This site on molybdopterin-guanine dinucleotide biosynthesis protein A from Armatimonas asks an antibody to handle greasy and charged surface together. Its strands and loops place hydrophobic side chains beside carboxylates and exposed backbone, and burying a polar group is costly unless it finds a partner. None of these antibodies has been made or assayed, and every structure and binding effect is a prediction.

Target sequence: MDQTQELREVVVFFSYDNPTRPRRLAEVMLAELKLPHLALGVDALTGGCELRLYYHKETLAQVQAYLHQRKIIHDISYL

Starting antibody Fv: VH: QVQLVQSGAEVKKPGSSVKVSCKASGGSFSKYATSWVRQAPGQGLEWMGGIVPIYGKTNYAQKFQGRVTITADESTSTAYMELSSLRSEDTAVYYCARQLGPRPPLAFWGQGTLVTVSS VL: DIQMTQSPSSLSASVGDRVTITCRASQSGLLFLNWYQQKPGKAPKLLIYATRFLQSGVPSRFSGSGSGTDFTLTISSLQPEDFATYYCQQHHGGVITFGQGTKVEIK

This is the structural model for those sequences.
Amino acid sequence: MDQTQELREVVVFFSYDNPTRPRRLAEVMLAELKLPHLALGVDALTGGCELRLYYHKETLAQVQAYLHQRKIIHDISYL
Amino acid sequence: QVQLVQSGAEVKKPGSSVKVSCKASGGSFSKYATSWVRQAPGQGLEWMGGIVPIYGKTNYAQKFQGRVTITADESTSTAYMELSSLRSEDTAVYYCARQLGPRPPLAFWGQGTLVTVSS
Amino acid sequence: DIQMTQSPSSLSASVGDRVTITCRASQSGLLFLNWYQQKPGKAPKLLIYATRFLQSGVPSRFSGSGSGTDFTLTISSLQPEDFATYYCQQHHGGVITFGQGTKVEIK
């Protein structure tokens, strides 16, 4: 993926083992990583989160590492 | 690859109940939501509710609250939808559908179960 | 209480036409905006998720766009297999809501 390209939108989907607090954990992650984001949605049925970012290799790696450390299964979609 | 197989068509009398099953194969049944969506003849799609099996967490559309019960059996990877106090307006095809991993959209759909409520 | 209103309710088009279907949400700022295709007698098929991303196996002639309250599904060059009913859908407040559908017919 080319870091010098136009900003591309990526969507990170993730959900927690316990869906009762998914927004708080997502918000803590964004604050700890100091990441700007385009949007954050939390699905109250599933606890699933849709996090929209402009793609940057380092930023995506930070998010993936954070989720992996906490054993949060995630999926990523981008153009 | 997720596959969803539903129980067969049913003909019911008004005032009775119906219980439709949805057996999943492939993917993680317990961790991710299964939803139930119905479609009356010539009409659009109508979400009824869903369950996350491992938590037993259910959400229901307001229209069906009190008449619908959605359950899951993790040992058989089967979700169930029971609709009570049937009326002729409940004649519809009933679908089960599941998300792809952590993605909430309904990526996998069962074949549908026709329930006919004859007056 | 999110309402999803599709426009038009039906349309007639020829093979090769560019087709645009709109979906308006009763609130802005919604995420989880998705599009489904349904052919008679078949289950719906997911086409687009998160407003603009193609589901695996969906042809590139399908695209999604939009923000705020206004969203579109576009078919750049209509094919014979694209005659179907299309639904937008979103998740909000622990519930799933579908638009009323748009039927695309042969002219």

Numbering runs sequentially along each chain. Antibody residues are marked VH or VL, and unmarked residues belong to the target. Each candidate is compared with the parent sequence, the best design up to that point.

## Candidate 1: VH Arg103 and VL Leu31

Changing VH Arg103 to Gln in CDR-H3 and VL Leu31 to Ser in CDR-L1 is predicted to make the antibody bind much more weakly. The arginine forms a salt bridge with Asp75, hydrogen-bonds to Ser77 and lies against Phe13, while the leucine covers Ala39 to Gly41 and Glu50. The candidate has no reliable pose, but the loss of charge, of nonpolar surface or of both could be responsible.

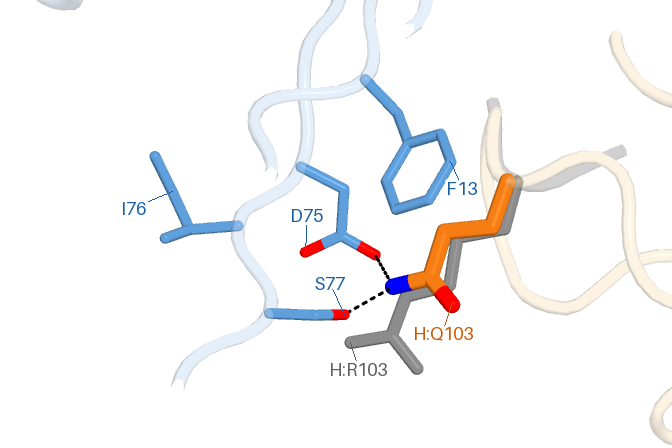
VH Arg103 to Gln near Phe13, Asp75 and Ser77, with the old side chain gray, the new one orange and target residues blue. These views use one predicted model apiece and draw its polar contacts as dashes; a bond that most other predictions lack is treated as absent in the text.

## Candidate 2: VH Gln99

With VH Gln99 to Arg in CDR-H3, the antibody is predicted to bind far more weakly. The glutamine only grazes Thr46, and the arginine version cannot be placed with confidence. So slight a contact explains little, though a longer, charged side chain may lack room here.

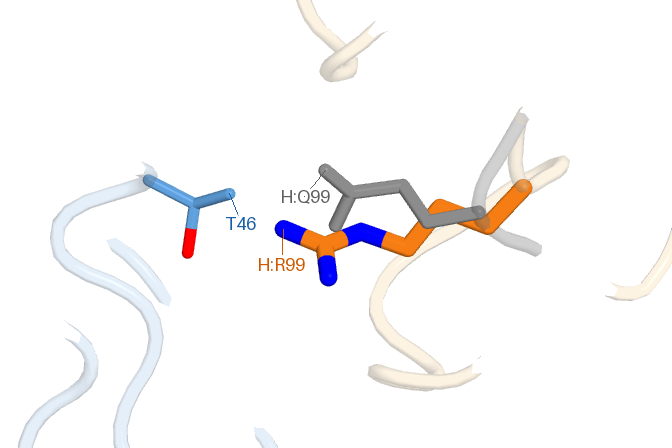
VH Gln99 to Arg beside Thr46, laid onto the parent's pose.

## Candidate 3: VH Tyr55 and VL Phe32

This candidate combines VH Tyr55 to Asn in CDR-H2 with VL Phe32 to Leu in CDR-L1, and is predicted to bind much more weakly. The tyrosine rests on the loop from Asp17 to Pro19 and hydrogen-bonds to its backbone. The phenylalanine lies across Gly41 to Asp43 and Glu50. No dependable pose emerges, and the cost cannot be divided between the two lost rings.

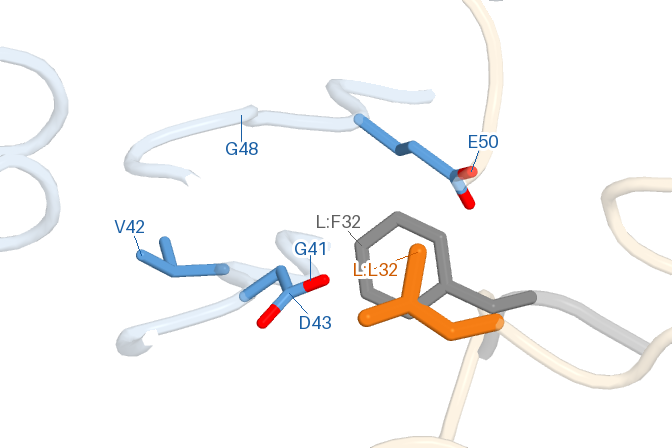
VL Phe32 to Leu near Gly41, Val42, Asp43 and Glu50.

## Candidate 4: VH Tyr32 and VL Gly94

VH Tyr32 to Thr in CDR-H1, together with VL Gly94 to Val in CDR-L3, gives a candidate predicted to bind much more tightly. The tyrosine only brushes Ser15 and Ile73, and the threonine makes no lasting contact. The glycine skims Ala44 and Leu45, the valine just Ala44.

The larger changes lie elsewhere. VH Ala33 now packs against Leu45, VH Val52 meets Thr46, and VH Asn59 hydrogen-bonds to the Ala44 backbone. Meanwhile VH Lys31 loses its salt bridge to Asp17, and VH Tyr55 leaves Asn18. The antibody seems to seat itself better around Ala44 to Thr46, although neither edit can be credited alone. Both enter the parent sequence.

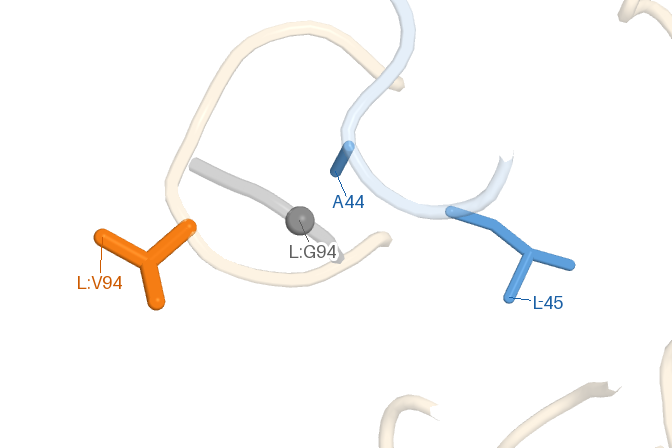
VL Gly94 to Val beside Ala44 and Leu45.

## Candidate 5: VH Gly50 and VL Val95

After VH Gly50 to Leu in CDR-H2 and VL Val95 to Tyr in CDR-L3, the antibody is predicted to bind far more weakly. The leucine packs against Leu45, which the glycine hardly reaches, while the tyrosine gives up the valine's faint contact with Ala44. VH Lys57 also gains Leu45, but VH Ala33 loses it, VH Asn59 loses its bond to Ala44, and VL Leu31 leaves Leu40. The added bulk may displace a better arrangement.

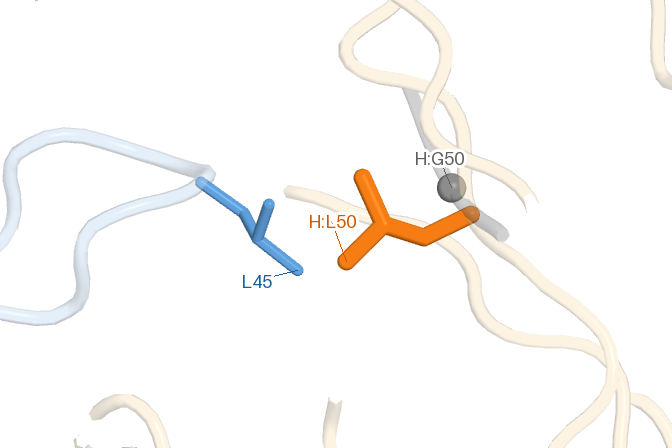
VH Gly50 to Leu next to Leu45.

## Candidate 6: VH Gly50

On its own, VH Gly50 to Tyr yields a design predicted to bind much more weakly. The glycine sits at the edge of Leu45, and with a ring there the complex has no trustworthy pose. Glycine's value is probably the space it leaves.

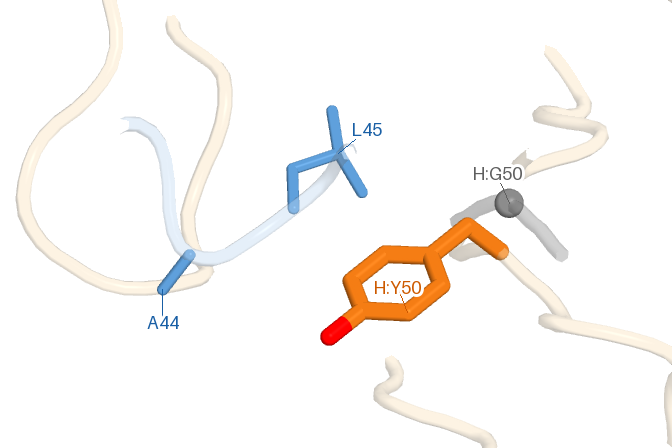
VH Gly50 to Tyr near Ala44 and Leu45.

## Candidate 7: VH Asn59

VH Asn59 to Val, in CDR-H2, leaves predicted binding about the same. A hydrogen bond to the Ala44 backbone gives way to nonpolar contact with Leu45, and Leu40 passes from VL Leu31 to VL Phe32. The exchanges appear to balance, and the parent sequence keeps asparagine.

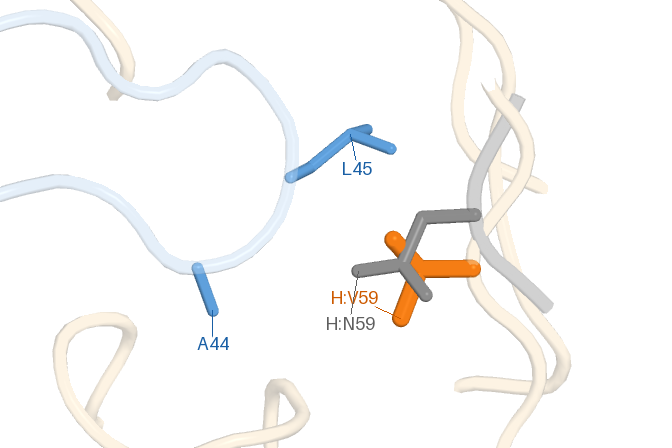
VH Asn59 to Val beside Ala44 and Leu45.

## Candidate 8: VH Pro104

The CDR-H3 edit VH Pro104 to His is predicted to make the antibody bind far more weakly. Proline nestles against Phe13, Asp43 and Glu50, whereas the histidine version finds no convincing pose. A compact ring that also restrains the loop backbone probably fits better than a larger, polar side chain.

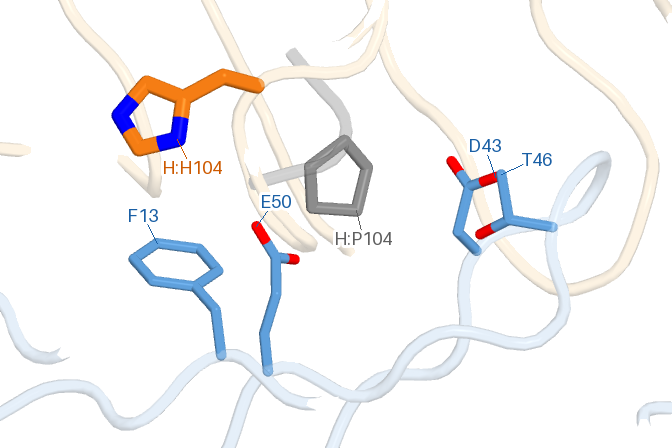
VH Pro104 to His near Phe13, Asp43 and Glu50, laid onto the parent's pose.

## Candidate 9: VL Phe32 and VL Phe53

Pairing VL Phe32 to Ile with VL Phe53 to Val in CDR-L2 produces a candidate predicted to bind much more weakly. In the parent sequence, VL Phe32 contacts Ala39, Glu50 and the target's Arg52, and VL Phe53 covers Val11 and Ser77 to Leu79. Both flat rings become smaller, branched side chains, and the pose is uncertain. This pair alone cannot show which loss matters.

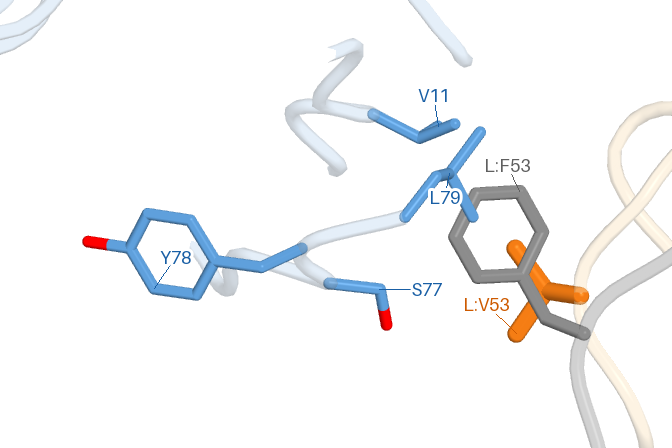
VL Phe53 to Val near Val11, Ser77, Tyr78 and Leu79.

## Candidate 10: VL Phe32 and VL Tyr49

Here VL Phe32 to Leu accompanies the framework edit VL Tyr49 to Arg, and the antibody is predicted to bind far more weakly. The tyrosine packs against Phe13 and Ser77 and hydrogen-bonds to the latter, and arginine may replace that ring poorly. With no secure pose, its effect cannot be separated from losing the VL Phe32 ring.

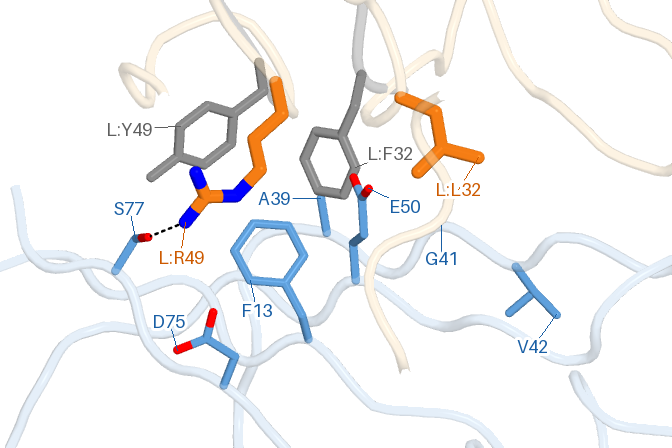
VL Phe32 to Leu and VL Tyr49 to Arg, with Phe13, Ala39, Glu50 and Ser77.

## Candidate 11: VL Phe32 and VL His91

A design carrying VL Phe32 to Val and, in CDR-L3, VL His91 to Asn is predicted to bind much more weakly. The histidine hydrogen-bonds to Asp43 and Glu50, and its backbone pairs with that of Ala44. The new pose is unresolved. Asparagine may fall short of the carboxylates, and valine offers less surface than phenylalanine, so either edit could contribute.

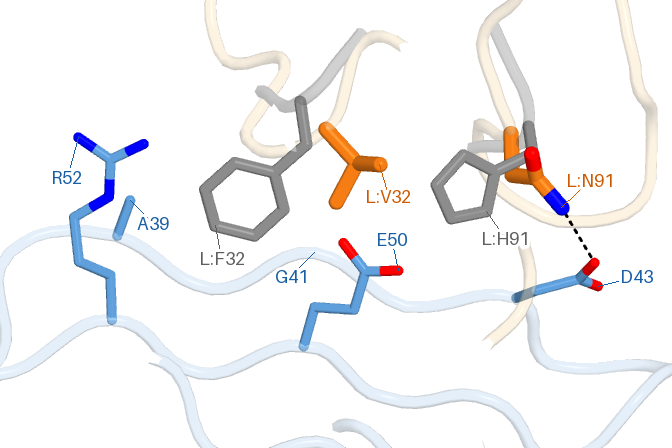
VL His91 to Asn and VL Phe32 to Val near Ala39, Asp43, Glu50 and the target's Arg52.

## Candidate 12: VH Val52 and VL His92

With VH Val52 to Ile in CDR-H2 and VL His92 to Lys in CDR-L3, the antibody is predicted to bind far more weakly. The valine sits against Thr46. The histidine lies on Gly41 and Val42, hydrogen-bonding to the Val42 backbone and to Glu50. No firm pose is found. Isoleucine might crowd Thr46, or flexible lysine might miss the ring's geometry despite its complementary charge.

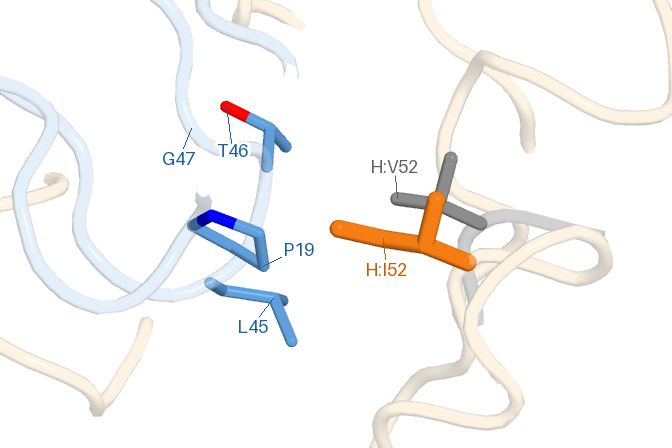
VH Val52 to Ile near Pro19, Leu45 and Thr46.

## Candidate 13: VL Thr51 and VL His91

VL Thr51 to Ile in CDR-L2, combined with VL His91 to Asn, is predicted to make the antibody bind much more weakly, and its placement is unreliable. The threonine has only a glancing contact with the target's Arg52. Given the histidine's bonds to Asp43 and Glu50, its removal is the likelier cause, as it may be in candidate 11, but neither candidate isolates it.

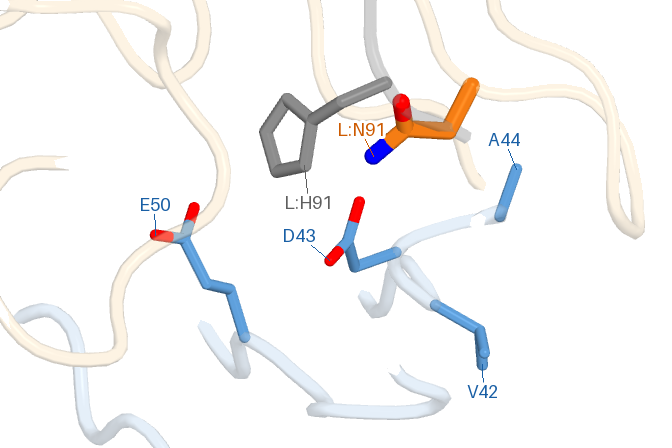
VL His91 to Asn beside Asp43, Ala44 and Glu50.

## Candidate 14: VH Gly101

Changing VH Gly101 to His in CDR-H3 gives a design predicted to bind more tightly. The glycine has no persistent target contact, while the histidine hydrogen-bonds to Ser15, and VL Phe32 picks up Leu40. The gain plausibly comes from reaching an available polar partner without giving up existing contacts. This edit joins the parent sequence.

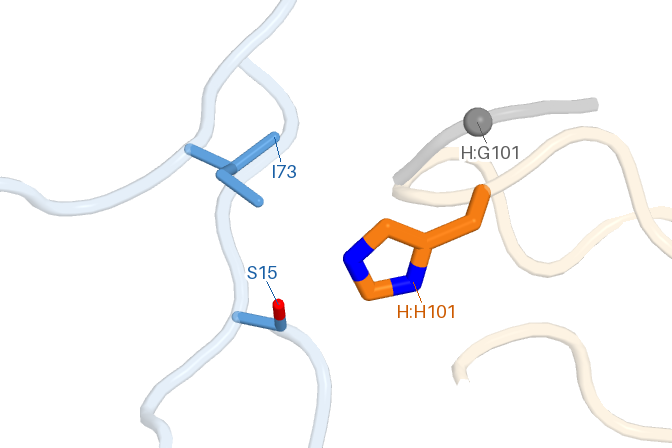
VH Gly101 to His near Ser15 and Ile73.

## Candidate 15: VH Ala33

With VH Ala33 to Leu in CDR-H1, the antibody is predicted to bind more weakly. Leucine keeps alanine's contact with Leu45 and adds Thr46, and VH Tyr55 regains Asn18. However, the hydrogen bond to Ala44 shifts from VH Asn59 to VH Lys57, VL His91 loses its backbone pairing with Ala44, and VL Phe53 leaves Glu9. The larger side chain seems to nudge the target loop out of position.

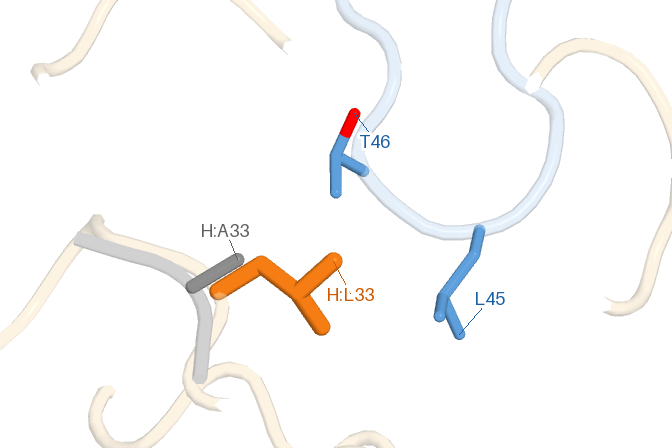
VH Ala33 to Leu beside Leu45 and Thr46.

## Candidate 16: VH Lys31 and VH Gly50

The combination of VH Lys31 to Gln in CDR-H1 and VH Gly50 to Asn is predicted to bind more weakly. Glutamine, like lysine, only skims Ile73. The new asparagine hydrogen-bonds to the Leu45 backbone, VH Asn59 and VL Ile96 meet Leu45, and VH Gln99 meets Thr46. Yet VH Ala33 loses Leu45, VH Asn59 loses Ala44, and VL Phe32 loses Leu40. The resemblance to candidate 5 suggests crowding at VH position 50, though the lysine edit may contribute.

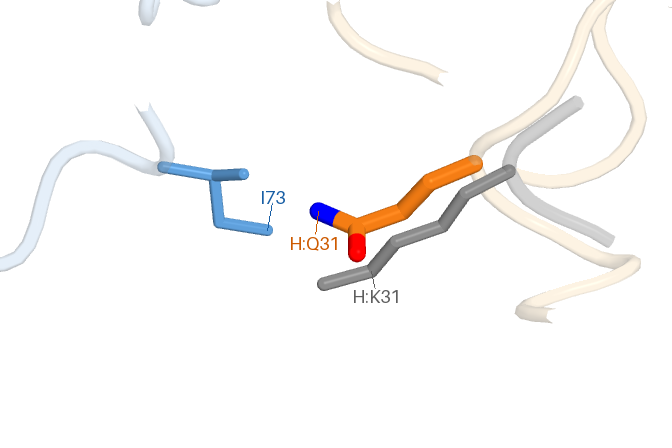
VH Lys31 to Gln next to Ile73.

## Candidate 17: VL Phe53

Made alone, VL Phe53 to Val has little effect on predicted binding. The ring spans Glu9 to Val11 and Ser77 to Leu79, whereas valine reaches only Ser77. VL Tyr49 also loses Ser77, while VL Ala50 gains Phe13. The contacts do not explain why so much can go at so little cost. The result points toward VL Phe32 as the problem in candidate 9, although the parent differs. The edit is not carried forward.

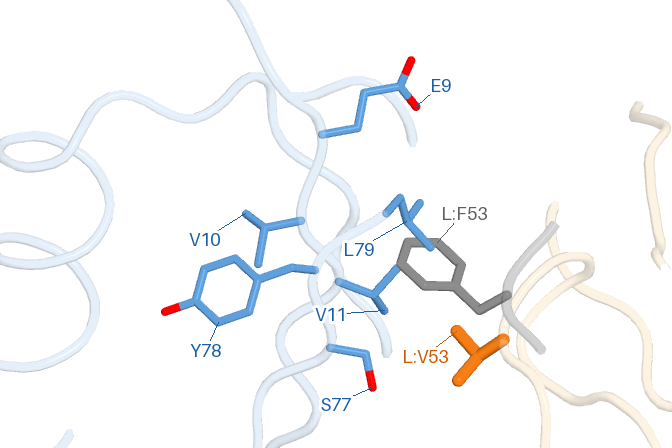
VL Phe53 to Val near Glu9 to Val11 and Ser77 to Leu79.

## The resulting design

Candidate 14 is the best overall, carrying VH Tyr32 to Thr, VH Gly101 to His and VL Gly94 to Val. Its interface is modelled with confidence, and it is predicted to bind much more tightly than the starting antibody.

Final sequence: VH: QVQLVQSGAEVKKPGSSVKVSCKASGGSFSKTATSWVRQAPGQGLEWMGGIVPIYGKTNYAQKFQGRVTITADESTSTAYMELSSLRSEDTAVYYCARQLHPRPPLAFWGQGTLVTVSS VL: DIQMTQSPSSLSASVGDRVTITCRASQSGLLFLNWYQQKPGKAPKLLIYATRFLQSGVPSRFSGSGSGTDFTLTISSLQPEDFATYYCQQHHGVVITFGQGTKVEIK

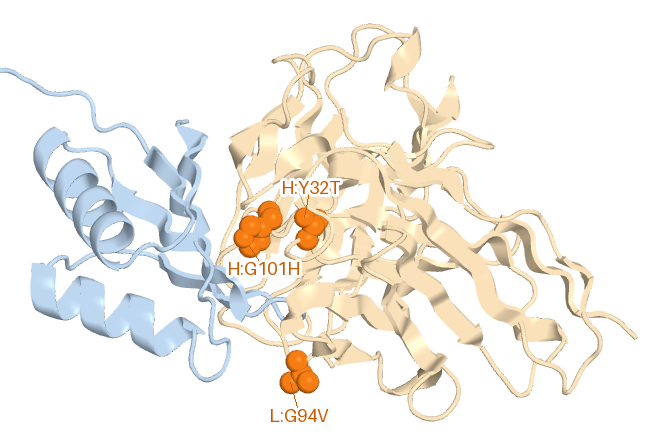
The final complex, with the target pale blue, the antibody pale orange and side chains that differ from the start as orange spheres.

## What this target wants

The predictions favor a CDR-H3 that covers Phe13 with VH Pro102, VH Arg103 and VH Pro104, pairs the arginine with Asp75, and reaches Ser15 with VH His101. On the light chain, they favor an aromatic ring at VL Phe32, VL Tyr49 against Phe13 and Ser77, and VL His91 and VL His92 bonding to the patch around Asp43 and Glu50. Support for these VL residues and VH Arg103 comes from contacts and paired edits, so their individual importance is less certain.

Around Leu45 and Thr46, the predictions favor small side chains at VH Ala33 and VH Gly50, along with the combination of VH Thr32 and VL Val94. VH Asn59 and VL Phe53 each tolerate valine. They disfavor arginine at VH position 99, histidine in place of VH Pro104, and extra bulk at VH positions 33 and 50, even when it adds contacts with Leu45 or Thr46.